Reshaping a nanobody for a Capnocytophaga immunity-domain protein

A surface that mixes exposed aromatic and aliphatic side chains with acidic loops poses two problems at once. A binder has to cover the greasy groups closely, and it has to supply partners for the carboxylates and backbone atoms that lose their water along the way. The site here was such a surface, on an Immunity MXAN-0049 domain-containing protein from Capnocytophaga, and the binder was a nanobody. Every structure and outcome below was computed, and none rests on a binding measurement.

Target sequence: MCYKISQFYKRDVSFAYSEAQNPISWLDFFSGEKLNIEASLVFIVDRLDTYLHTYDILPTIGAPLVSSRFRNLFLHLVDKEEIEFFPAHIVDKKGNHDDTFFALNILQLIPCLDKEKSIFEIDEDNYYSIKKWFIETQKMESYSIVRMKEHSSYIIVSEEFKNICEREKLKGFNFTEEGYSIWR

Starting nanobody: EVQLVESGGGLVQPGGSLRLSCAASGRVLGILGGAWYRQAPGKGRELVAGISIDGSTRYADSVKGRFTISRDNAKNTLYLQMNSLRPEDTAVYYCVALILVALDEDGSEGEPNLYWGQGTLVTVSS

Here is the predicted structure of the unmutated complex.
Amino acid sequence: MCYKISQFYKRDVSFAYSEAQNPISWLDFFSGEKLNIEASLVFIVDRLDTYLHTYDILPTIGAPLVSSRFRNLFLHLVDKEEIEFFPAHIVDKKGNHDDTFFALNILQLIPCLDKEKSIFEIDEDNYYSIKKWFIETQKMESYSIVRMKEHSSYIIVSEEFKNICEREKLKGFNFTEEGYSIWR
Amino acid sequence: EVQLVESGGGLVQPGGSLRLSCAASGRVLGILGGAWYRQAPGKGRELVAGISIDGSTRYADSVKGRFTISRDNAKNTLYLQMNSLRPEDTAVYYCVALILVALDEDGSEGEPNLYWGQGTLVTVSS
Repeated sequence: MCYKISQFYKRDVSFAYSEAQNPISWLDFFSGEKLNIEASLVFIVDRLDTYLHTYDILPTIGAPLVSSRFRNLFLHLVDKEEIEFFPAHIVDKKGNHDDTFFALNILQLIPCLDKEKSIFEIDEDNYYSIKKWFIETQKMESYSIVRMKEHSSYIIVSEEFKNICEREKLKGFNFTEEGYSIWR
Repeated sequence: EVQLVESGGGLVQPGGSLRLSCAASGRVLGILGGAWYRQAPGKGRELVAGISIDGSTRYADSVKGRFTISRDNAKNTLYLQMNSLRPEDTAVYYCVALILVALDEDGSEGEPNLYWGQGTLVTVSS
């Protein structure tokens, strides 16, 4: 059983990657490639609030922001070259900052969509519009966390990954089972 | 079906200008970020310009001061204004956008998806 992850936060907020202040483009986090970055990555938020430090993952586009606790739990995935972490510098509009989170880069871009069981449309340029998704299990046997090559905004995780997050009560994750339909 | 439709390419003399457009059509709620890449014959695809969700921009060194990326969220369109064109700018230009789509007819939000255009040829002929 595989799961798609998404982020939850107590209020309607996004932590926006700053294209202008960082050494790389936001698009590079969708590539599945190692990034050569030696600086903290800047993210912008409207305000730093009192809920922030209760979360282990924050809503972003591209690179999720994760807590130190998440990083410590999943360091073995760095050794397996499945992920990497970069220090994040979160700045609000008043100039307050937080440096306790890490940008998560996912290094595995895997064509793991089960094309026989899934319901999807492909345009002439091979872009996928997925209505109901299943994972081709053998493609995931070696991995805990990947981006789906057919739709790289999909972050797919193993059941073991999900079970660790739930056992350790990591906050901010939503896990959606395979076979879930996002269309009616 | 969501599509990115590119336009504005063509043949231009050195020193001239072109404006590339990349319009998102279908059940589009918005463009969250985008970029233009180019690929010259026999070369790899390279980033030309990017724009992030906060509106901040990035440019390849080779185009800084000559090219401008912009986004019109009312029209769901990305633009690349190309000025002072040089023969080395000859390439196929591709737009890419992270697009928020509507799941159904009542406008419920879907997962944002990354879409690439088919490419438009720009030829700068001396």

Residues are numbered sequentially along each chain, not by an antibody scheme. In the starting model, the nanobody's CDR2 lay along the target loop around Glu19, while CDR3 reached the target's helical Trp26, Leu27 and Phe30, as well as Tyr127, His151 and Trp183. Each design was made from, and compared with, the best one so far, called the parent sequence.

A102I+P112L gave a predicted loss. In the parent's CDR3, Ala102 grazed the target's Trp183, and the backbone of Pro112 hydrogen-bonded to the target's Ser153. Proline restricts the backbone, so leucine may have loosened a useful loop shape. However, the variant could not be placed reliably on the target, and neither edit was tested alone.

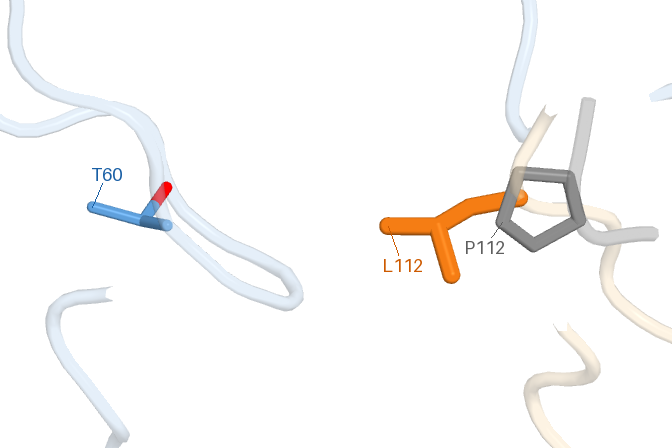
P112L is shown near the target's Thr60, with the old side chain gray, the new one orange and target residues blue, as in all the close-ups. Only one of the repeated predictions is pictured each time, with dashes for its possible hydrogen bonds; a bond that most other predictions lack is treated as absent in the text.

G34F+L98V+N113V also led to a predicted loss. Gly34 of CDR1 had sat at the edge of the target's Trp26. In CDR3, Leu98 had rested against the target's Trp26 and Ile61, and Asn113 had hydrogen-bonded to its His151 and the backbone of its Tyr128. Valine has less reach than leucine and lacks asparagine's amide, while phenylalanine needs far more room than glycine. Without a dependable model of the variant, all three remained possible causes.

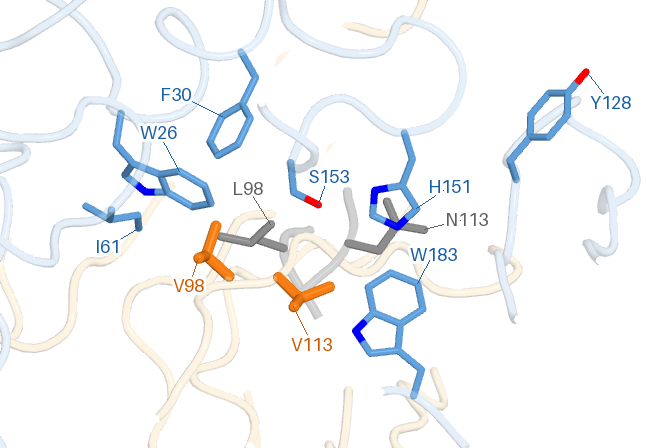
L98V and N113V are shown among target residues including Trp26, Ile61, Tyr128 and His151.

With G50E, the predicted loss was large. Gly50 of CDR2 had been in faint contact with the target's Glu19. No trustworthy pose emerged, but a reasonable inference is that glutamate put a long side chain into a small space and a negative charge beside another one.

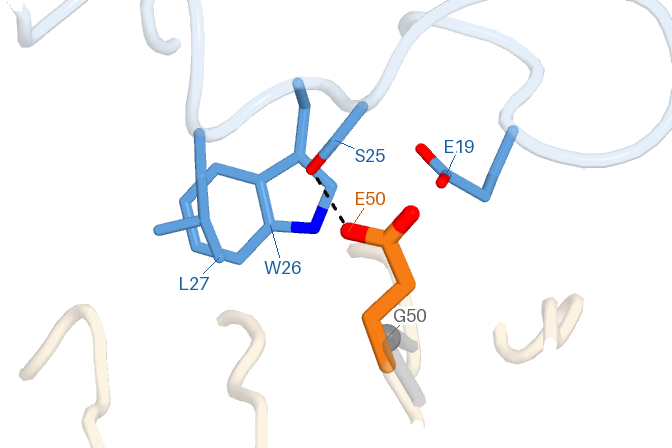
G50E is shown with the target's Glu19, Ser25, Trp26 and Leu27.

E109P produced a predicted loss. Glu109 of CDR3 had no lasting contact with the target, and proline only brushed the target's Ile182. Among other shifts, the nanobody's Leu98 came away from the target's Ile61. The ring may have bent the loop unfavorably while adding little surface of its own.

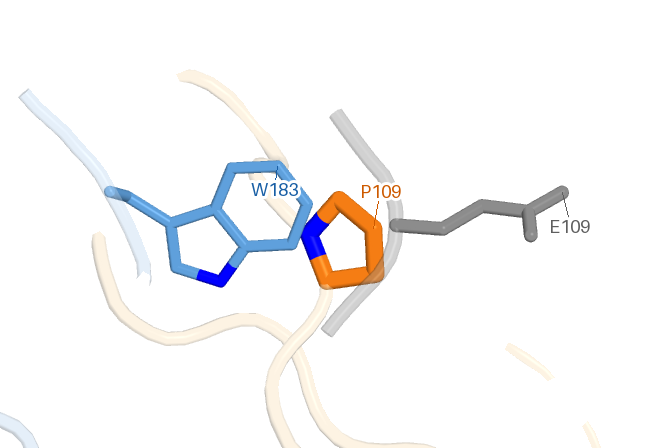
E109P is shown near the target's Trp183.

G50F+A102M+E111Y brought a large predicted loss and could not be positioned with confidence. Glu111 of CDR3 had formed a salt bridge with the target's Lys4 and lain against its Tyr154, and a neutral tyrosine cannot keep that charge pair. Position 50 again received a big side chain, and methionine added bulk near the target's Trp183. The share of each edit was unknown.

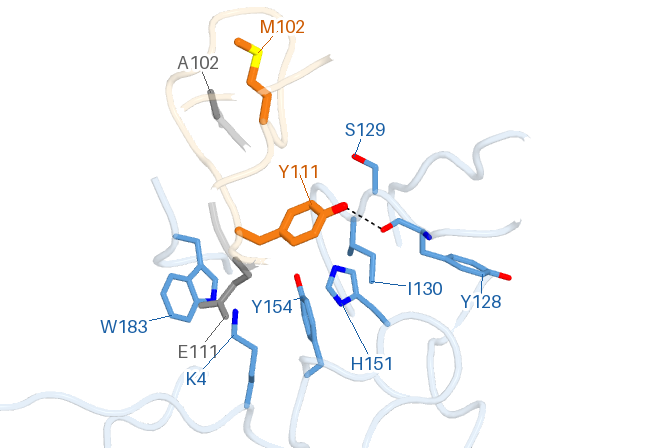
E111Y and A102M are shown with target residues including Lys4, His151, Tyr154 and Trp183.

G34R came out as a predicted loss. Arg34 made a backbone hydrogen bond to the target's Trp26, but the nanobody's Ile51 lost its own bond to that residue, and its Arg58 lost a salt bridge to the target's Glu19. Some new packing appeared elsewhere, evidently without compensating. As with phenylalanine here, a large side chain may have disturbed its neighbors.

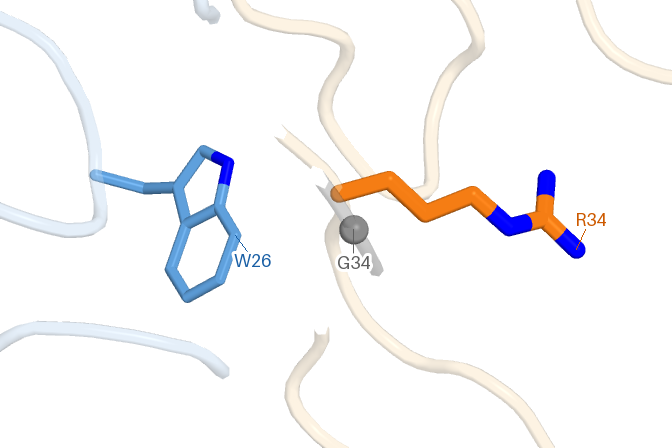
G34R is shown beside the target's Trp26.

S56I+R58V+L98I caused a large predicted loss. In CDR2, Ser56 had hydrogen-bonded to the target backbone at Glu19 and Ala20. Arg58 had done so at Glu19, Asn22, Pro23 and Ile24, while also pairing with the charge of Glu19. Hydrocarbon side chains can do none of this, which probably helps explain why no convincing pose was found. The altered branching at position 98 could also have contributed.

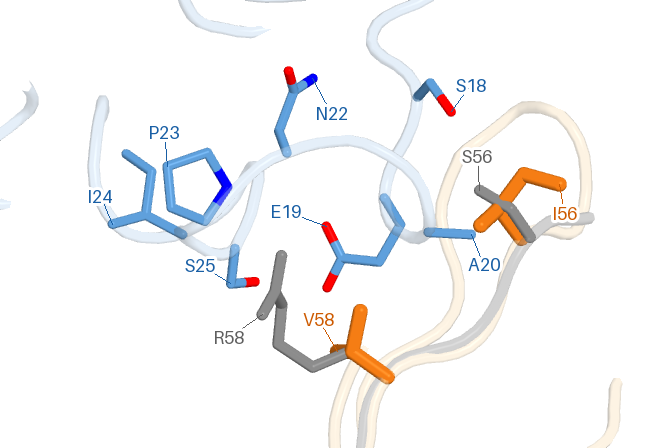
R58V and S56I are shown with the variant laid onto the parent's pose, near the target's Glu19, Ala20, Asn22, Pro23 and Ile24.

For S52R+L114N, the result was again a large predicted loss, with no reliable placement. Ser52 of CDR2 had hydrogen-bonded to the backbone of the target's Tyr17, and Leu114 of CDR3 had covered the target's Trp26, Leu27 and Phe30. Arginine may have been too long for serine's place, and asparagine is a poor match for a greasy patch because burying its amide costs hydrogen bonds to water.

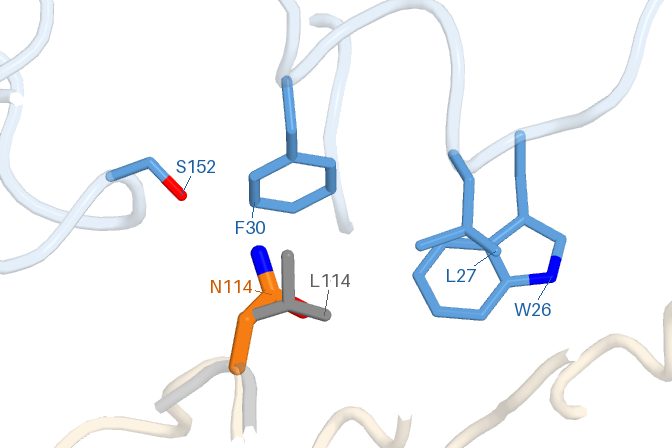
L114N is shown with the variant laid onto the parent's pose, near the target's Trp26, Leu27, Phe30 and Ser152.

R27M resulted in a predicted loss. Arg27 of CDR1 had only skimmed the target's Trp183, and methionine found no steady partner. The nanobody's Leu103 also lost its packing on Trp183, but these small changes did not clearly explain the outcome. The starting nanobody was still the parent sequence.

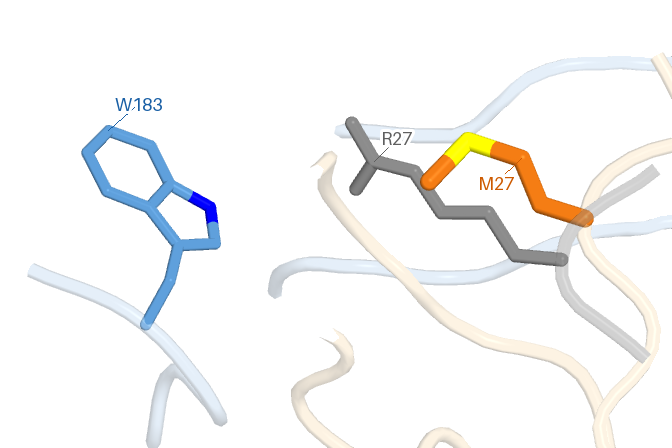
R27M is shown near the target's Trp183.

E109Y+Y115M gave a predicted gain. In CDR3, Tyr109 lay against the target's Arg184, where glutamate had made no steady contact. Met115 kept the old contact with the target's Tyr127 and also reached its Glu124. Elsewhere, the nanobody's Arg27 formed salt bridges to the target's Glu121 and Asp123, although its Ser52 lost the bond to Tyr17. Tyrosine's broad face and methionine's flexibility may each have improved the fit. Both edits were carried forward in a new parent sequence.

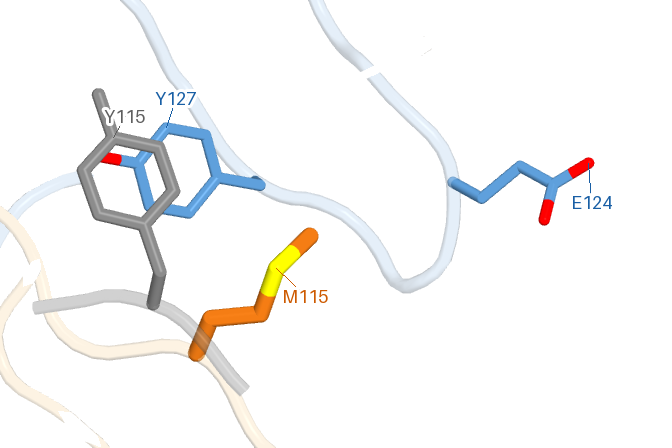
Y115M is shown with the target's Glu124 and Tyr127.

R27K led to a predicted loss against this parent. Arg27 had paired with the target's Glu121 and Asp123 and hydrogen-bonded to its Ser129, whereas lysine held none of them. Keeping the charge was not enough, perhaps because arginine's flat guanidinium group can span partners that lysine's compact amine cannot. Arginine stayed.

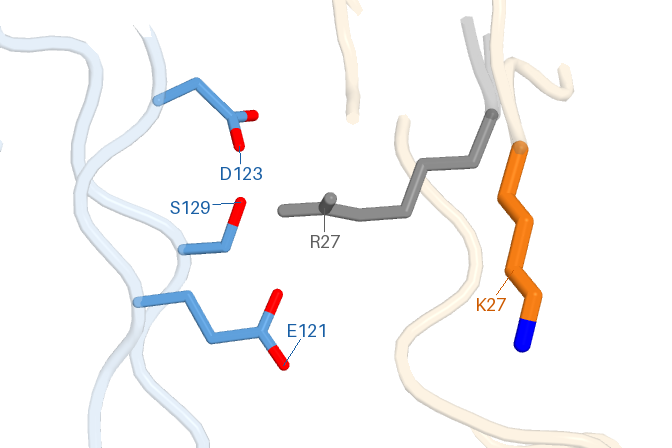
R27K is shown with the target's Glu121, Asp123 and Ser129.

G50S+I53N+G110P yielded a predicted gain. Ser50 hydrogen-bonded to the target's Glu19 and Ser25, suggesting that a small hydroxyl suited a space where glutamate and phenylalanine had not. Asn53, also in CDR2, kept isoleucine's contact with the target's Ile61, touched its Ala16 and hydrogen-bonded to its Ser14. Pro110 of CDR3 had no stable contact, so any effect was presumably on loop shape. The whole pose shifted as well, restoring the bond from the nanobody's Ser52 to the target's Tyr17 and parting its Arg27 from the target's Glu121. No single edit could take the credit, and all three entered the parent sequence.

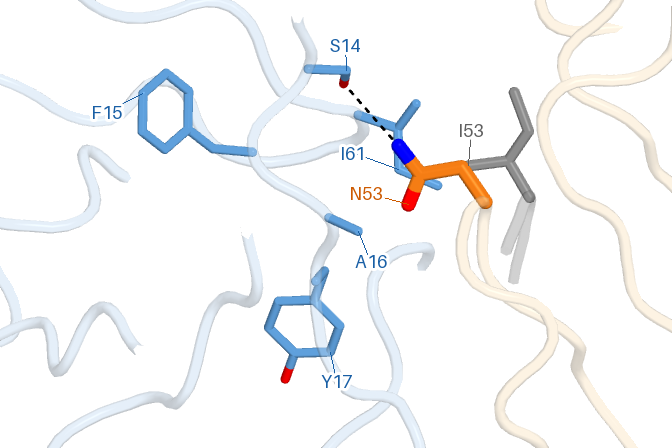
I53N is shown with the target's Ser14, Phe15, Ala16, Tyr17 and Ile61.

S52G+L114R met with a large predicted loss. Glycine had no hydroxyl to offer the backbone of the target's Tyr17. Arg114 still touched the target's Phe30 and made a backbone hydrogen bond to its Ser153, but it gave up leucine's packing on Trp26. Placing a charge beside those rings was probably costly. Because positions 52 and 114 had again changed together, their effects could not be separated.

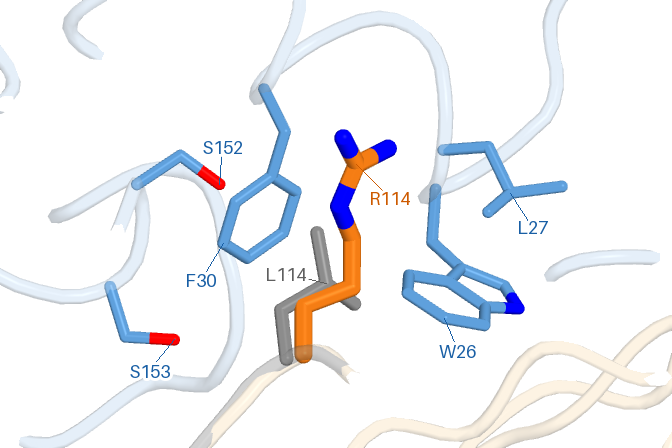
L114R is shown with the target's Trp26, Leu27, Phe30, Ser152 and Ser153.

R27A+L32F+Y109R registered a predicted loss, and contact thinned at each position. Ala27 lost arginine's light touch on the target's Trp183. Leu32 of CDR1 had packed against the target's Ile61, which the larger phenylalanine hardly met. Tyr109 had rested on the target's Ile182 in the shifted pose, while arginine only grazed its Thr176 and Tyr180. Poorer shape matching was a plausible cause, and the parent sequence was kept.

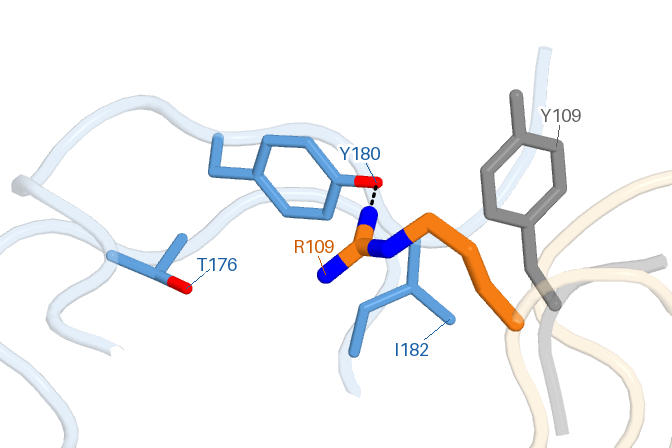
Y109R is shown with the target's Thr176, Tyr180 and Ile182.

G33A produced a predicted gain and was kept. Gly33 of CDR1 had scarcely reached the target's Trp26, and alanine packed against it. The nanobody's neighboring Gly34 gained a backbone hydrogen bond to the same tryptophan, and its Leu98 gained contact with the target's Phe30. This edit came alone, so the gain could be assigned to it. The added methyl probably filled a small gap and may also have steadied the backbone.

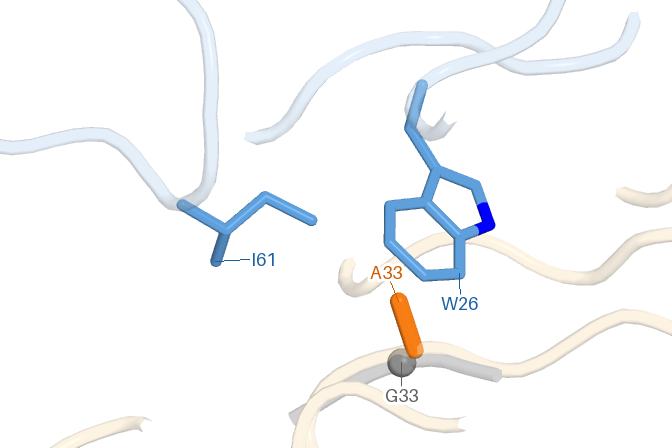
G33A is shown with the target's Trp26 and Ile61.

The best design overall carried G33A+G50S+I53N+E109Y+G110P+Y115M. It showed a large predicted gain over the starting nanobody, and its interface was modelled with confidence.

Final nanobody: EVQLVESGGGLVQPGGSLRLSCAASGRVLGILAGAWYRQAPGKGRELVASISNDGSTRYADSVKGRFTISRDNAKNTLYLQMNSLRPEDTAVYYCVALILVALDEDGSYPEPNLMWGQGTLVTVSS

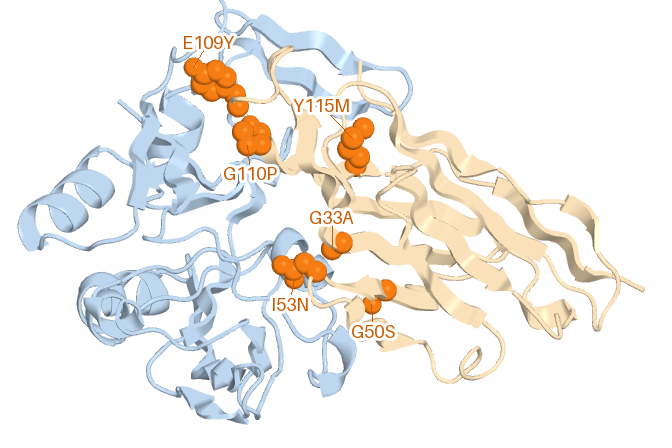
The final complex is shown with the target in pale blue, the nanobody in pale orange and the side chains that differ from the start as orange spheres.

Taken together, the predictions favored close nonpolar cover for the target's Trp26, Leu27, Phe30 and Ile61. The nanobody supplied it through leucines at 32, 98 and 114 and a small alanine at 33, helped by Tyr37 and Val96, with glycine kept at 34. Along the target loop around Glu19, they favored hydrogen-bonding side chains: serines at 50, 52 and 56, asparagine at 53 and arginine at 58. In CDR3, the preferred design matched Glu111 to the target's Lys4, Asn113 to its His151, Tyr109 to its Ile182 and Met115 to its Tyr127, with prolines at 110 and 112.

Single edits argued against arginine at nanobody position 34, glutamate at 50, proline at 109 and replacing Arg27, even though that residue's contacts varied with the pose. Combined edits argued, less directly, against aromatic bulk at 34 or 50, hydrocarbon side chains at 56 and 58, and polar or charged ones at 114. Where the nanobody had a glycine at the edge of contact, the predictions favored a small addition, a methyl beside a ring or a hydroxyl beside a carboxylate, over a large one.